# Reshaping a nanobody's interface with a MarR-type protein

The target is a bacterial HTH MarR-type domain-containing protein, and the binder is a 114-residue nanobody.

Target sequence: MSSRNKNDMKKNPVSENVQLRLEHFLPYRLSILTNKISASIADTYRGKFGLSITEWRIMAVLGEYPKISADEVSIKTQIEKSILSRAIAKLLLRKLIEREFSKTDRRRSILTLTASGMSVYEEVVPLALQYESQLLKCFSGSEYEQFSKLLERLFQHVGKDSAQIL

Starting design: QVQLQESGGGLVQAGGSLRLSCAASGSISRILMMGWYRQAPGKQREFVAISTISGEFLAGSVKGRFTISRDNAKNTVYLQMNSLEPEDTAVYYCNVFTESGPYWGQGTQVTVSA

Backbone model:
């Protein structure tokens, strides 16, 4: 056995029970996995289109859900409002999205991909789907079915009243 | 180890329809993605349609005119092409991703006359 494996895992016995081990902490593991996947997908669009991950996520939502408000985009992306607002401003400046104000509430705006934005979206989506196919090579079909089911179960559980869970 | 057989191409007048098919055979454990690309003379290959477990997506230039579908029992993907235009003239290539990698068909010619 490699001495690296034994020595790297040695801990102070007195304090072991009070230490958060991130490599075994599910929220951290999911965060790191998500960051790695997002960075890999970004390789399909960053160099050619100069889009940040946040900007691409906005465009992806607008490609599926045309003519929705910034608040609705925030809900669908789970991106913090100030970060979202800066990314929207950059997309507007580049004319990849456009804004229309509601006739019934002028303080509410509706976002839509422009023709230029739709062109970018349609170029990136097939590359992102190809990446997902490559990612899933690590699972058998039955493994993916079970993984997908467990992921949905956890997603539904988190979506319930958080005050009730805490 | 995976062979792709494309069929259904040919000559058609503008406004007509064709249905392309691509059957995958050989040592296939799992198909992750099936799709269609096309290449017109003097142009680069371009995306047409893709079908994955996460959904189906079609290029904007064919959306509303083309439909992609699969028959999983036959390991076959179809491209239904309606309202064909001369600009759709190209060699159409099947693309299939399995656990062993990507595979490409040899292509089938589609020619749309004015």
């Amino acid at each position: 056995m490699s001495s690296r494996n034994k020595n790297d895992m040695k801990k102070n016995p007195v304090s072991e029970n009070v230490q958060l081990r991130l490599e075994h902490f599910l929220p951290y593991r999911l965060s790191i996995l998500t960051n790695k996947i997002s960075a890999s997908i970004a390789d399909t669009y960053r160099g050619k289109f100069g889009l940040s991950i946040t900007e691409w996520r906005i465009m992806a939502v607008l490609g599926e859900y045309p003519k929705i408000s910034a608040d609705e985009v925030s809900i669908k992306t789970q991106i913090e409002k100030s970060i979202l607002s800066r990314a929207i401003a950059k997309l507007l400046l580049r004319k990849l999205i456009e804004r229309e104000f509601s006739k019934t509430d002028r303080r509410r705006s509706i976002l839509t991909l422009t023709a230029s934005g739709m062109s970018v979206y349609e170029e990136v989506v097939p590359l992102a789907l190809q990446y997902e196919s490559q990612l899933l090579k690590c699972f058998s079909g039955s493994e993916y079915e079970q993984f997908s089911k467990l992921l949905e179960r956890l997603f539904q559980h988190v979506g319930k009243d958080s005050a009730q869970i805490l | 180890q995976v062979q792709l057989q494309e069929s259904g191409g040919g000559l058609v007048q503008a406004g007509g329809s064709l249905r392309l098919s691509c059957a995958a055979s050989g040592s296939i454990s799992r198909i992750l993605m099936m799709g269609w690309y096309r290449q017109a003379p003097g142009k680069q290959r371009e995306f047409v349609a893709i079908s994955t477990i996460s959904g189906e997506f079609l290029a904007g230039s064919v959306k509303g005119r083309f439909t992609i579908s699969r028959d999983n029992a036959k390991n076959t993907v179809y491209l239904q092409m309606n309202s064909l235009e001369p600009e759709d003239t190209a060699v159409y290539y099947c693309n299939v991703f399995t656990e062993s990698g990507p595979y490409w068909g040899q292509g089938t010619q589609v020619t749309v006359s004015a």

Residues are numbered sequentially along each chain, not by an antibody scheme. Every structure and outcome here comes from computation, with nothing measured in an assay.

The nanobody starts out lying along target residues Y121 to Y144, a mostly helical stretch with a short loop at F139 and S140. CDR1 sits by that loop and the helix leading into it, CDR2 spans the site from Y121 to Y144, and CDR3 rests on Q130 and Q134. From the framework, F47 meets target P126 and Y37 hydrogen-bonds to target Q130.

Each trial mutates the reference, meaning the best design so far. Mutated residues always belong to the binder, and the residues they touch belong to the target.

## The CDR loops along the helical face

Trial 1 combines L32→I in CDR1 with I53→R in CDR2. L32 rests against S133 and K137, and I53 against Y144. The variant's predicted affinity sinks far below the reference. No reliable pose emerges, so there are no new contacts to read. A long, charged arginine may suit the spot beside Y144 poorly, but either mutation could be responsible.

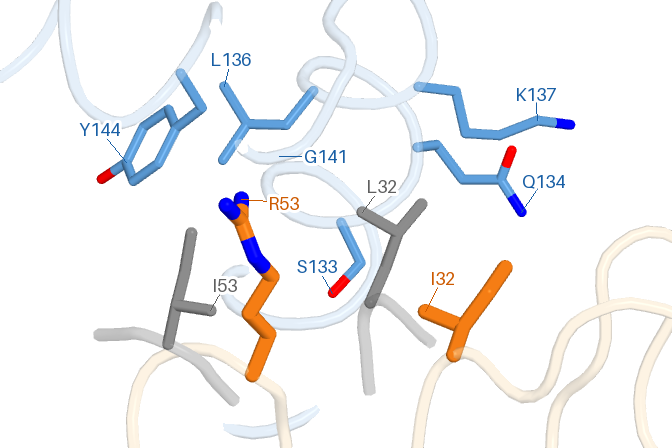
I53→R and L32→I near target S133, L136, K137 and Y144, with old side chains in gray, new ones in orange and target residues in blue. Dashes in these pictures mark polar contacts in a single prediction; some don't hold up in repeat predictions, and the text doesn't count them.

Trial 2 makes M33→Q in CDR1, where methionine touches Q130, and F57→L in CDR2, where the ring covers Y121, E122 and V125. Afterwards, the modelled binder holds the target much more loosely than the reference does. Its placement is uncertain, and the effects of added polarity at 33 and altered shape at 57 cannot be separated.

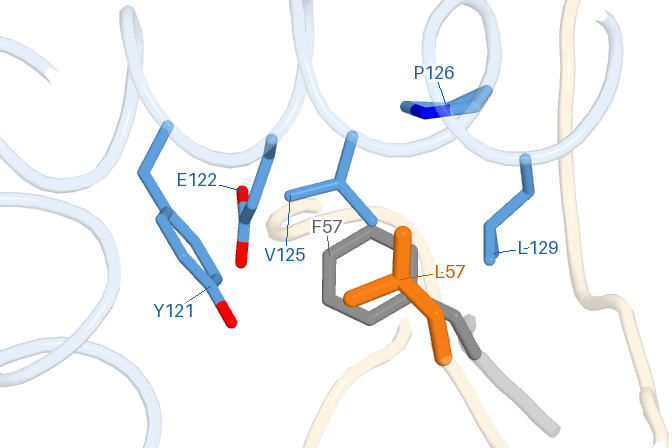
F57→L beside target Y121, E122 and V125.

Trial 3 takes I53→R, at the Y144 contact, together with E99→L in CDR3, where glutamate only grazes K137. The predicted outcome is a large loss of affinity, again without a dependable pose. Arginine at 53 has now accompanied two large losses, which casts suspicion on it without clearing either partner mutation.

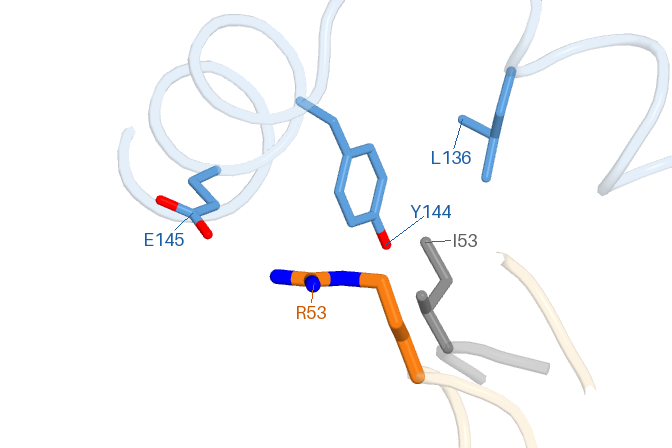
I53→R beside target L136, Y144 and E145.

## Around the target's F139–S140 loop

Trial 4 changes only R30→F in CDR1. The arginine hydrogen-bonds to the backbone of L136 and F139 and leans on S140. Engineered into the reference, this mutation is predicted to tighten binding, and it is carried forward. F30 lies against S140, G141 and Y144. Elsewhere, binder L32 gains L136 and binder F97 gains K137, while the backbone of binder G60 loses a hydrogen bond to E122. Glycine leaves room for a flat ring, and packing there beside tyrosine apparently outweighs the lost hydrogen bonds.

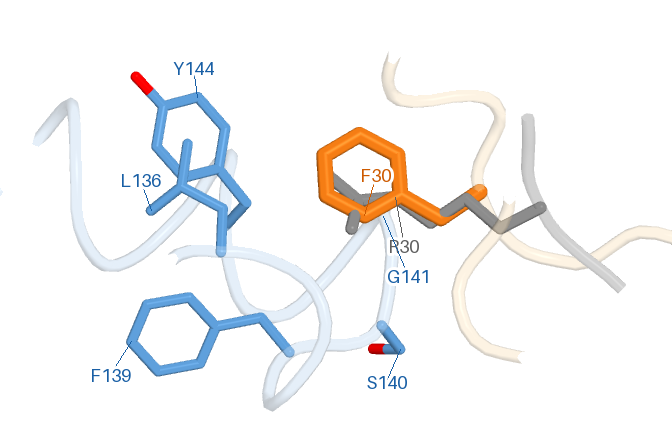
R30→F among target L136, F139, S140, G141 and Y144.

Trial 5 pairs F97→I with E99→Q, both in CDR3. F97 now contacts S133, Q134 and K137, while E99 merely brushes K137 and F139. The variant's computed affinity rises above the reference, so both mutations stay. I97 retains S133 and K137. Q99 hydrogen-bonds to the backbone of K137 and F139 and nestles against both residues and S140. Unlike glutamate, glutamine can donate hydrogen bonds to backbone carbonyls, a plausible source of the gain, although the smaller residue at 97 may share the credit.

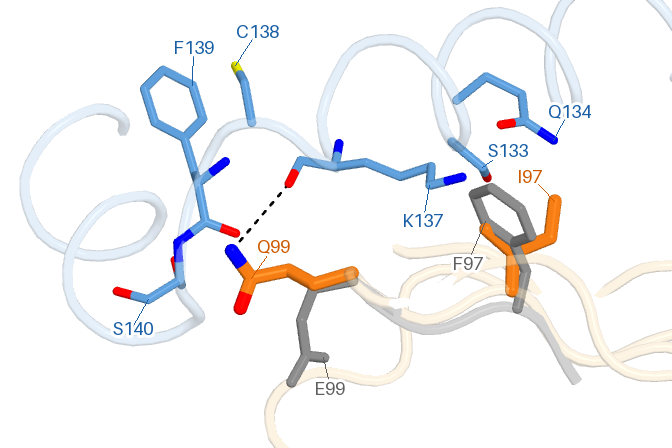
F97→I and E99→Q beside target S133, Q134, K137, F139 and S140.

## CDR2 and the stretch from Y121 to S133

Trial 6 combines F57→E with the reversion I97→F. F57 covers Y121, E122, V125 and P126, and I97 touches S133 and K137. With these mutations, the binder is expected to hold on far more weakly than the reference, and it has no well-defined pose. Earlier designs accommodated F97, so the likelier cause is a negative charge placed on a largely nonpolar patch next to target E122.

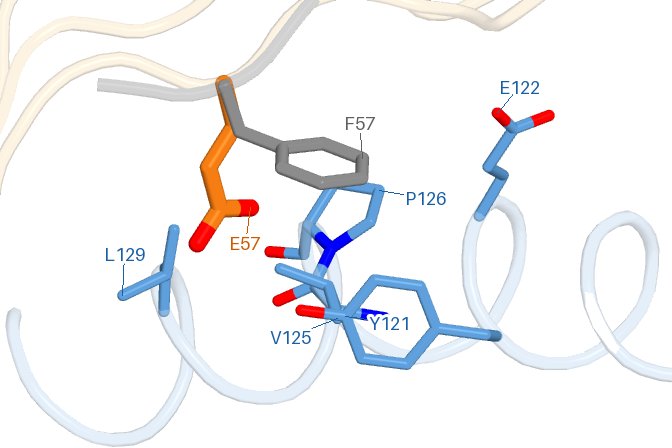
F57→E near target Y121, E122, V125 and P126, with the variant laid onto the reference's pose.

Trial 7 makes T52→V and I53→N in CDR2. T52 sits at the edge of contact with L129, E132 and S133, while I53 packs against L136 and Y144. The prediction is a loss of affinity. V52 settles on L129, but N53 keeps only Y144. In CDR3, I97 slips from K137 and Q99 stops packing against F139. Together with the arginine variants, this suggests that position 53 prefers a nonpolar side chain, though none of these trials tests it alone.

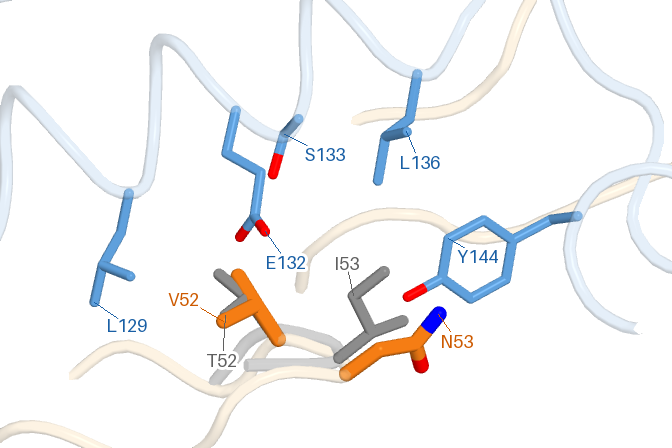
I53→N and T52→V near target L129, E132, L136 and Y144.

Trial 8 introduces F57→W, on the patch from Y121 to P126, and N95→L in CDR3, where asparagine scarcely reaches Q130. Built into the reference, the pair loosens predicted binding. W57 keeps the phenylalanine's contacts and adds a hydrogen bond to the E122 backbone, binder I50 gains P126, and L95 remains marginal. These contacts do not explain the loss, a reminder that a busier interface need not be a better one.

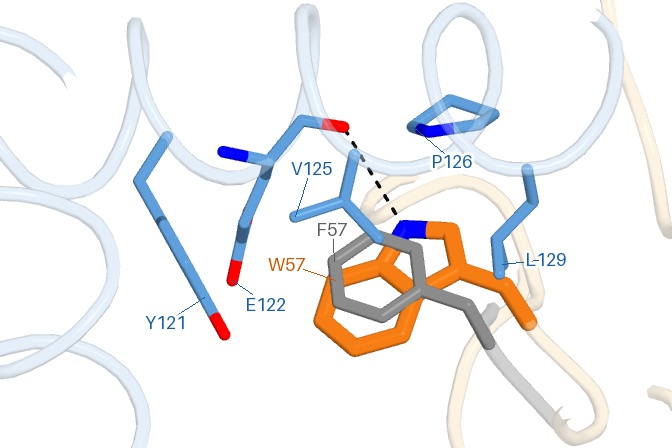
F57→W against target Y121, E122, V125 and P126.

## Both sides of K137, and the L129 contact

Trial 9 couples M33→S with Q99→Y. In this reference M33 only skims S133, whereas Q99 hydrogen-bonds to the backbone of K137 and F139 and packs along the loop. The variant's modelled affinity falls far below the reference. S33 stays peripheral, Y99 keeps just a hydrogen bond from its own backbone to K137, and binder F30 loses Y144. Tyrosine probably cannot reproduce the amide's fit, though the methionine may also have helped shape CDR1.

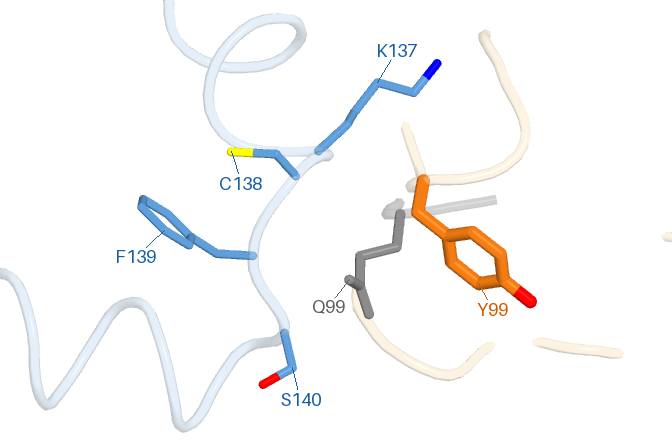
Q99→Y beside target K137, C138, F139 and S140.

Trial 10 makes L32→V and Q99→L. L32 lies across S133, L136 and K137, and Q99 bonds to the backbone of K137 and F139. After the change, the binder's predicted grip is much looser than the reference's. No pose is trustworthy, but a leucine side chain cannot form hydrogen bonds, which may matter at 99. The shorter valine could also contribute.

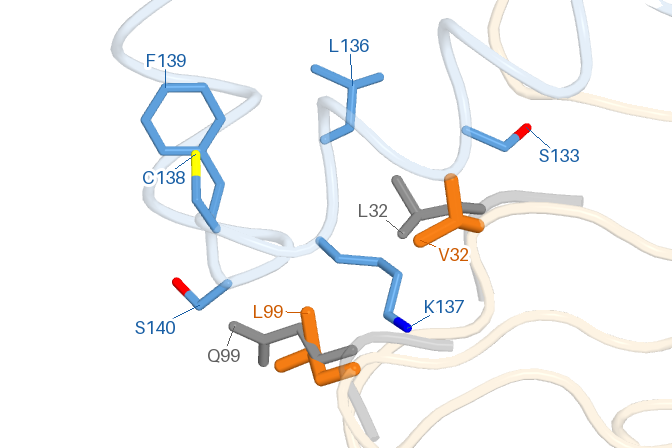
Q99→L and L32→V near target S133, L136, K137 and F139.

Trial 11 joins I50→R in CDR2 with T98→I in CDR3. I50 rests on L129, and T98 has only a glancing contact with K137. The computed outcome is a steep loss of affinity, with the binder's position unresolved. Forcing a large charged group against leucine is a plausible cause, although the part played by T98→I is unknown.

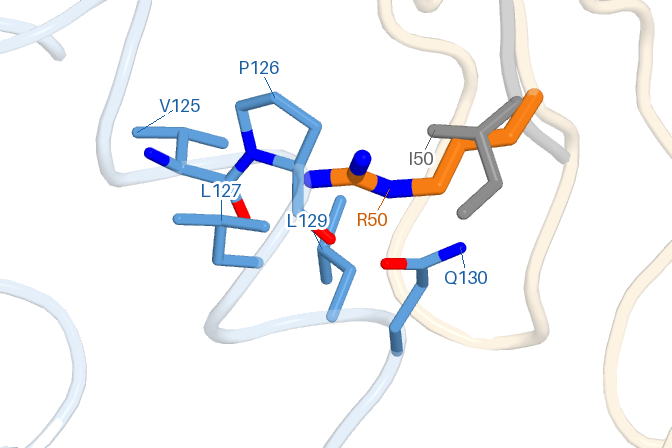
I50→R near target P126, L129 and Q130, with the variant laid onto the reference's pose.

## The two ends of the site

Trial 12 tests F30→I with I97→Q. F30 covers S140, G141 and Y144, while I97 meets S133 and K137. Placed in the reference, these mutations weaken predicted binding. I30 hardly reaches S140 and G141 and misses Y144, and Q97 trades packing for a hydrogen bond to Q134. The backbone of binder L32 gains a bond to S133, while Q99 loses its packing on F139. The new polar contacts seem not to repay the lost packing, and isoleucine may be too short to replace the ring.

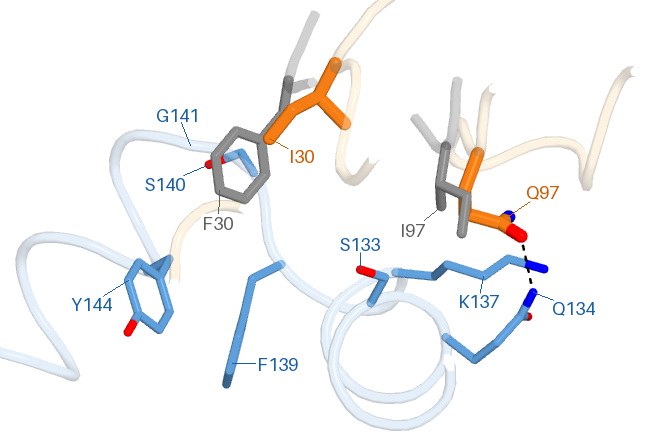
I97→Q and F30→I near target S133, Q134, S140, G141 and Y144.

Trial 13 combines L32→P, at the contact with S133, L136 and K137, and F57→A, on the patch from Y121 to P126. The variant's predicted affinity stays about level with the reference, which remains in place. P32 preserves leucine's contacts, while A57 touches only P126. Binder F30 gains L136 and I50 gains P126 and Q130, but Q99 loses its backbone-directed hydrogen bonds and its packing on K137. The new packing may offset these losses. The ring at 57 is therefore dispensable in this setting, so its absence alone is a poor explanation for trials 2 and 6.

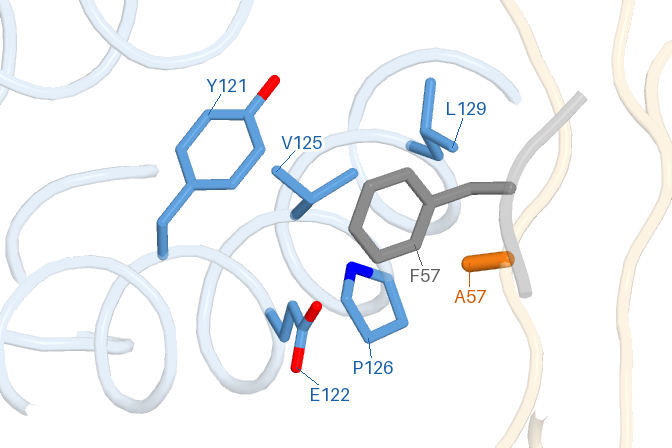
F57→A beside target Y121, E122, V125 and P126.

## Positions at the rim

Trial 14 makes G55→A in CDR2 and P102→D in CDR3. G55 has no consistent target contact, and P102 just brushes K137. With both mutations, the modelled binder holds on more tightly, and it becomes the reference. A55 sets its methyl group against L129, while D102 hydrogen-bonds to Q134 and forms a salt bridge with K137. Each matches the chemistry of its neighbours, so either or both may account for the gain.

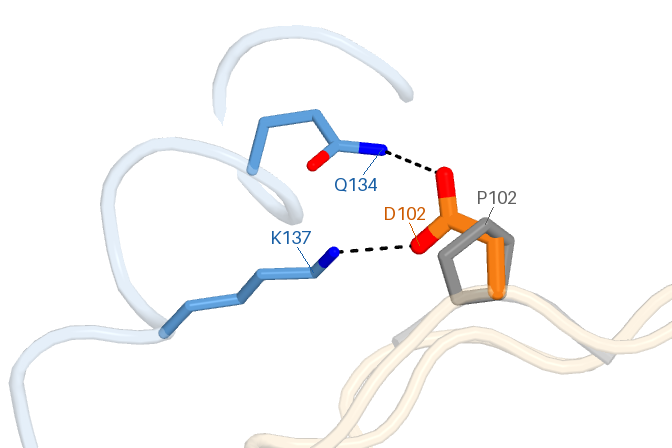
P102→D beside target Q134 and K137.

Trial 15 pairs L32→G with G101→A in CDR3. L32 packs against S133, L136 and K137, whereas G101 is barely within reach of K137. A drop in affinity is predicted. G32 only grazes S133, and A101 adds no firm contact. Binder F30 also loses S140 and Y144, and Q99 loses its bond to the K137 backbone. Glycine probably leaves a gap and a more flexible CDR1, where proline kept the packing, though A101 is not ruled out.

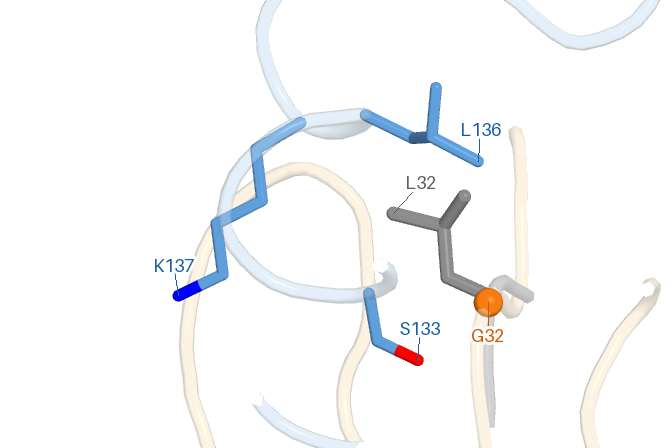
L32→G beside target S133, L136 and K137.

Trial 16 changes only S54→K in CDR2, where serine hydrogen-bonds to E132. Engineered into the reference, the mutation leaves predicted binding about the same and is not kept. K54 forms no salt bridge with E132 and only skims Y144, while binder I53 loses L136. The serine's bond seems to contribute little, and a nearby opposite charge does not guarantee a pairing.

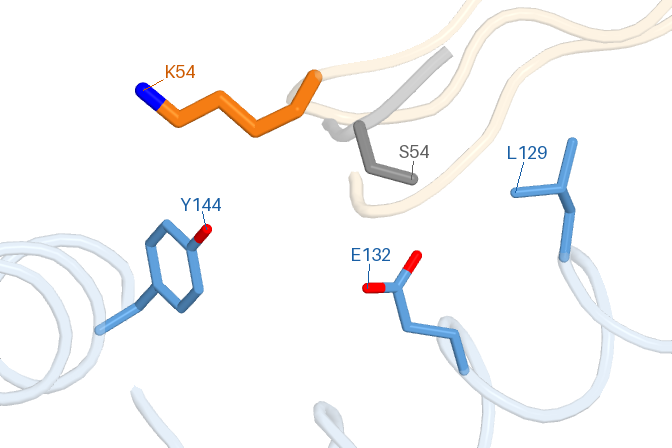
S54→K near target L129, E132 and Y144.

## The assembled interface

The best design comes from trial 14 and carries R30→F, G55→A, F97→I, E99→Q and P102→D. Its interface is confidently modelled, and its predicted binding is far better than the starting design's.

Final design: QVQLQESGGGLVQAGGSLRLSCAASGSISFILMMGWYRQAPGKQREFVAISTISAEFLAGSVKGRFTISRDNAKNTVYLQMNSLEPEDTAVYYCNVITQSGDYWGQGTQVTVSA

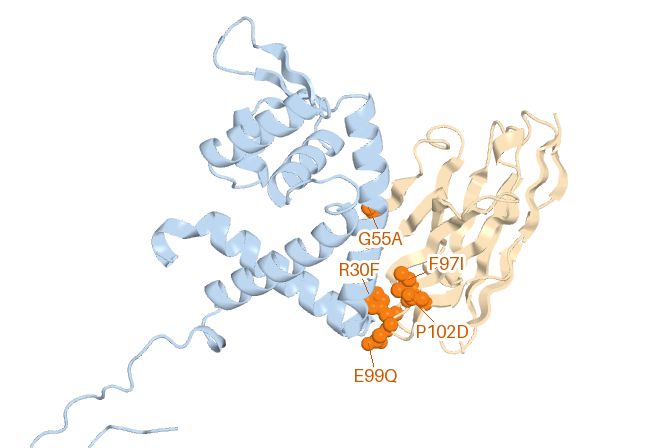
The whole final complex, with the target in pale blue, the binder in pale orange and side chains that differ from the start as orange spheres.

The predictions favor an aromatic ring at binder position 30, lying over target S140, G141 and Y144. This is the only gain traced to a single mutation. Around target K137, they favor an amide at binder 99 that bonds to the backbone, a compact nonpolar residue at 97, and an acid at 102 that reaches K137 and Q134.

Nonpolar binder side chains carry much of the rest: L32 and I53 against target L136, and I50 and A55 against target L129. Framework Y37 and F47 keep their starting contacts but were never varied. Position 54 accepts lysine, and 57 accepts alanine alongside proline at 32, though tryptophan at 57 comes with a predicted loss.

The predictions argue against arginine at binder 50 or 53, asparagine at 53, glutamate at 57, glycine at 32, and leucine or tyrosine at 99. Variants replacing M33, or placing isoleucine or valine at 32, also fare poorly. All these warnings come from paired mutations, so each is provisional. Overall, the models favor close nonpolar packing on this target, with polar groups placed where they can reach a partner.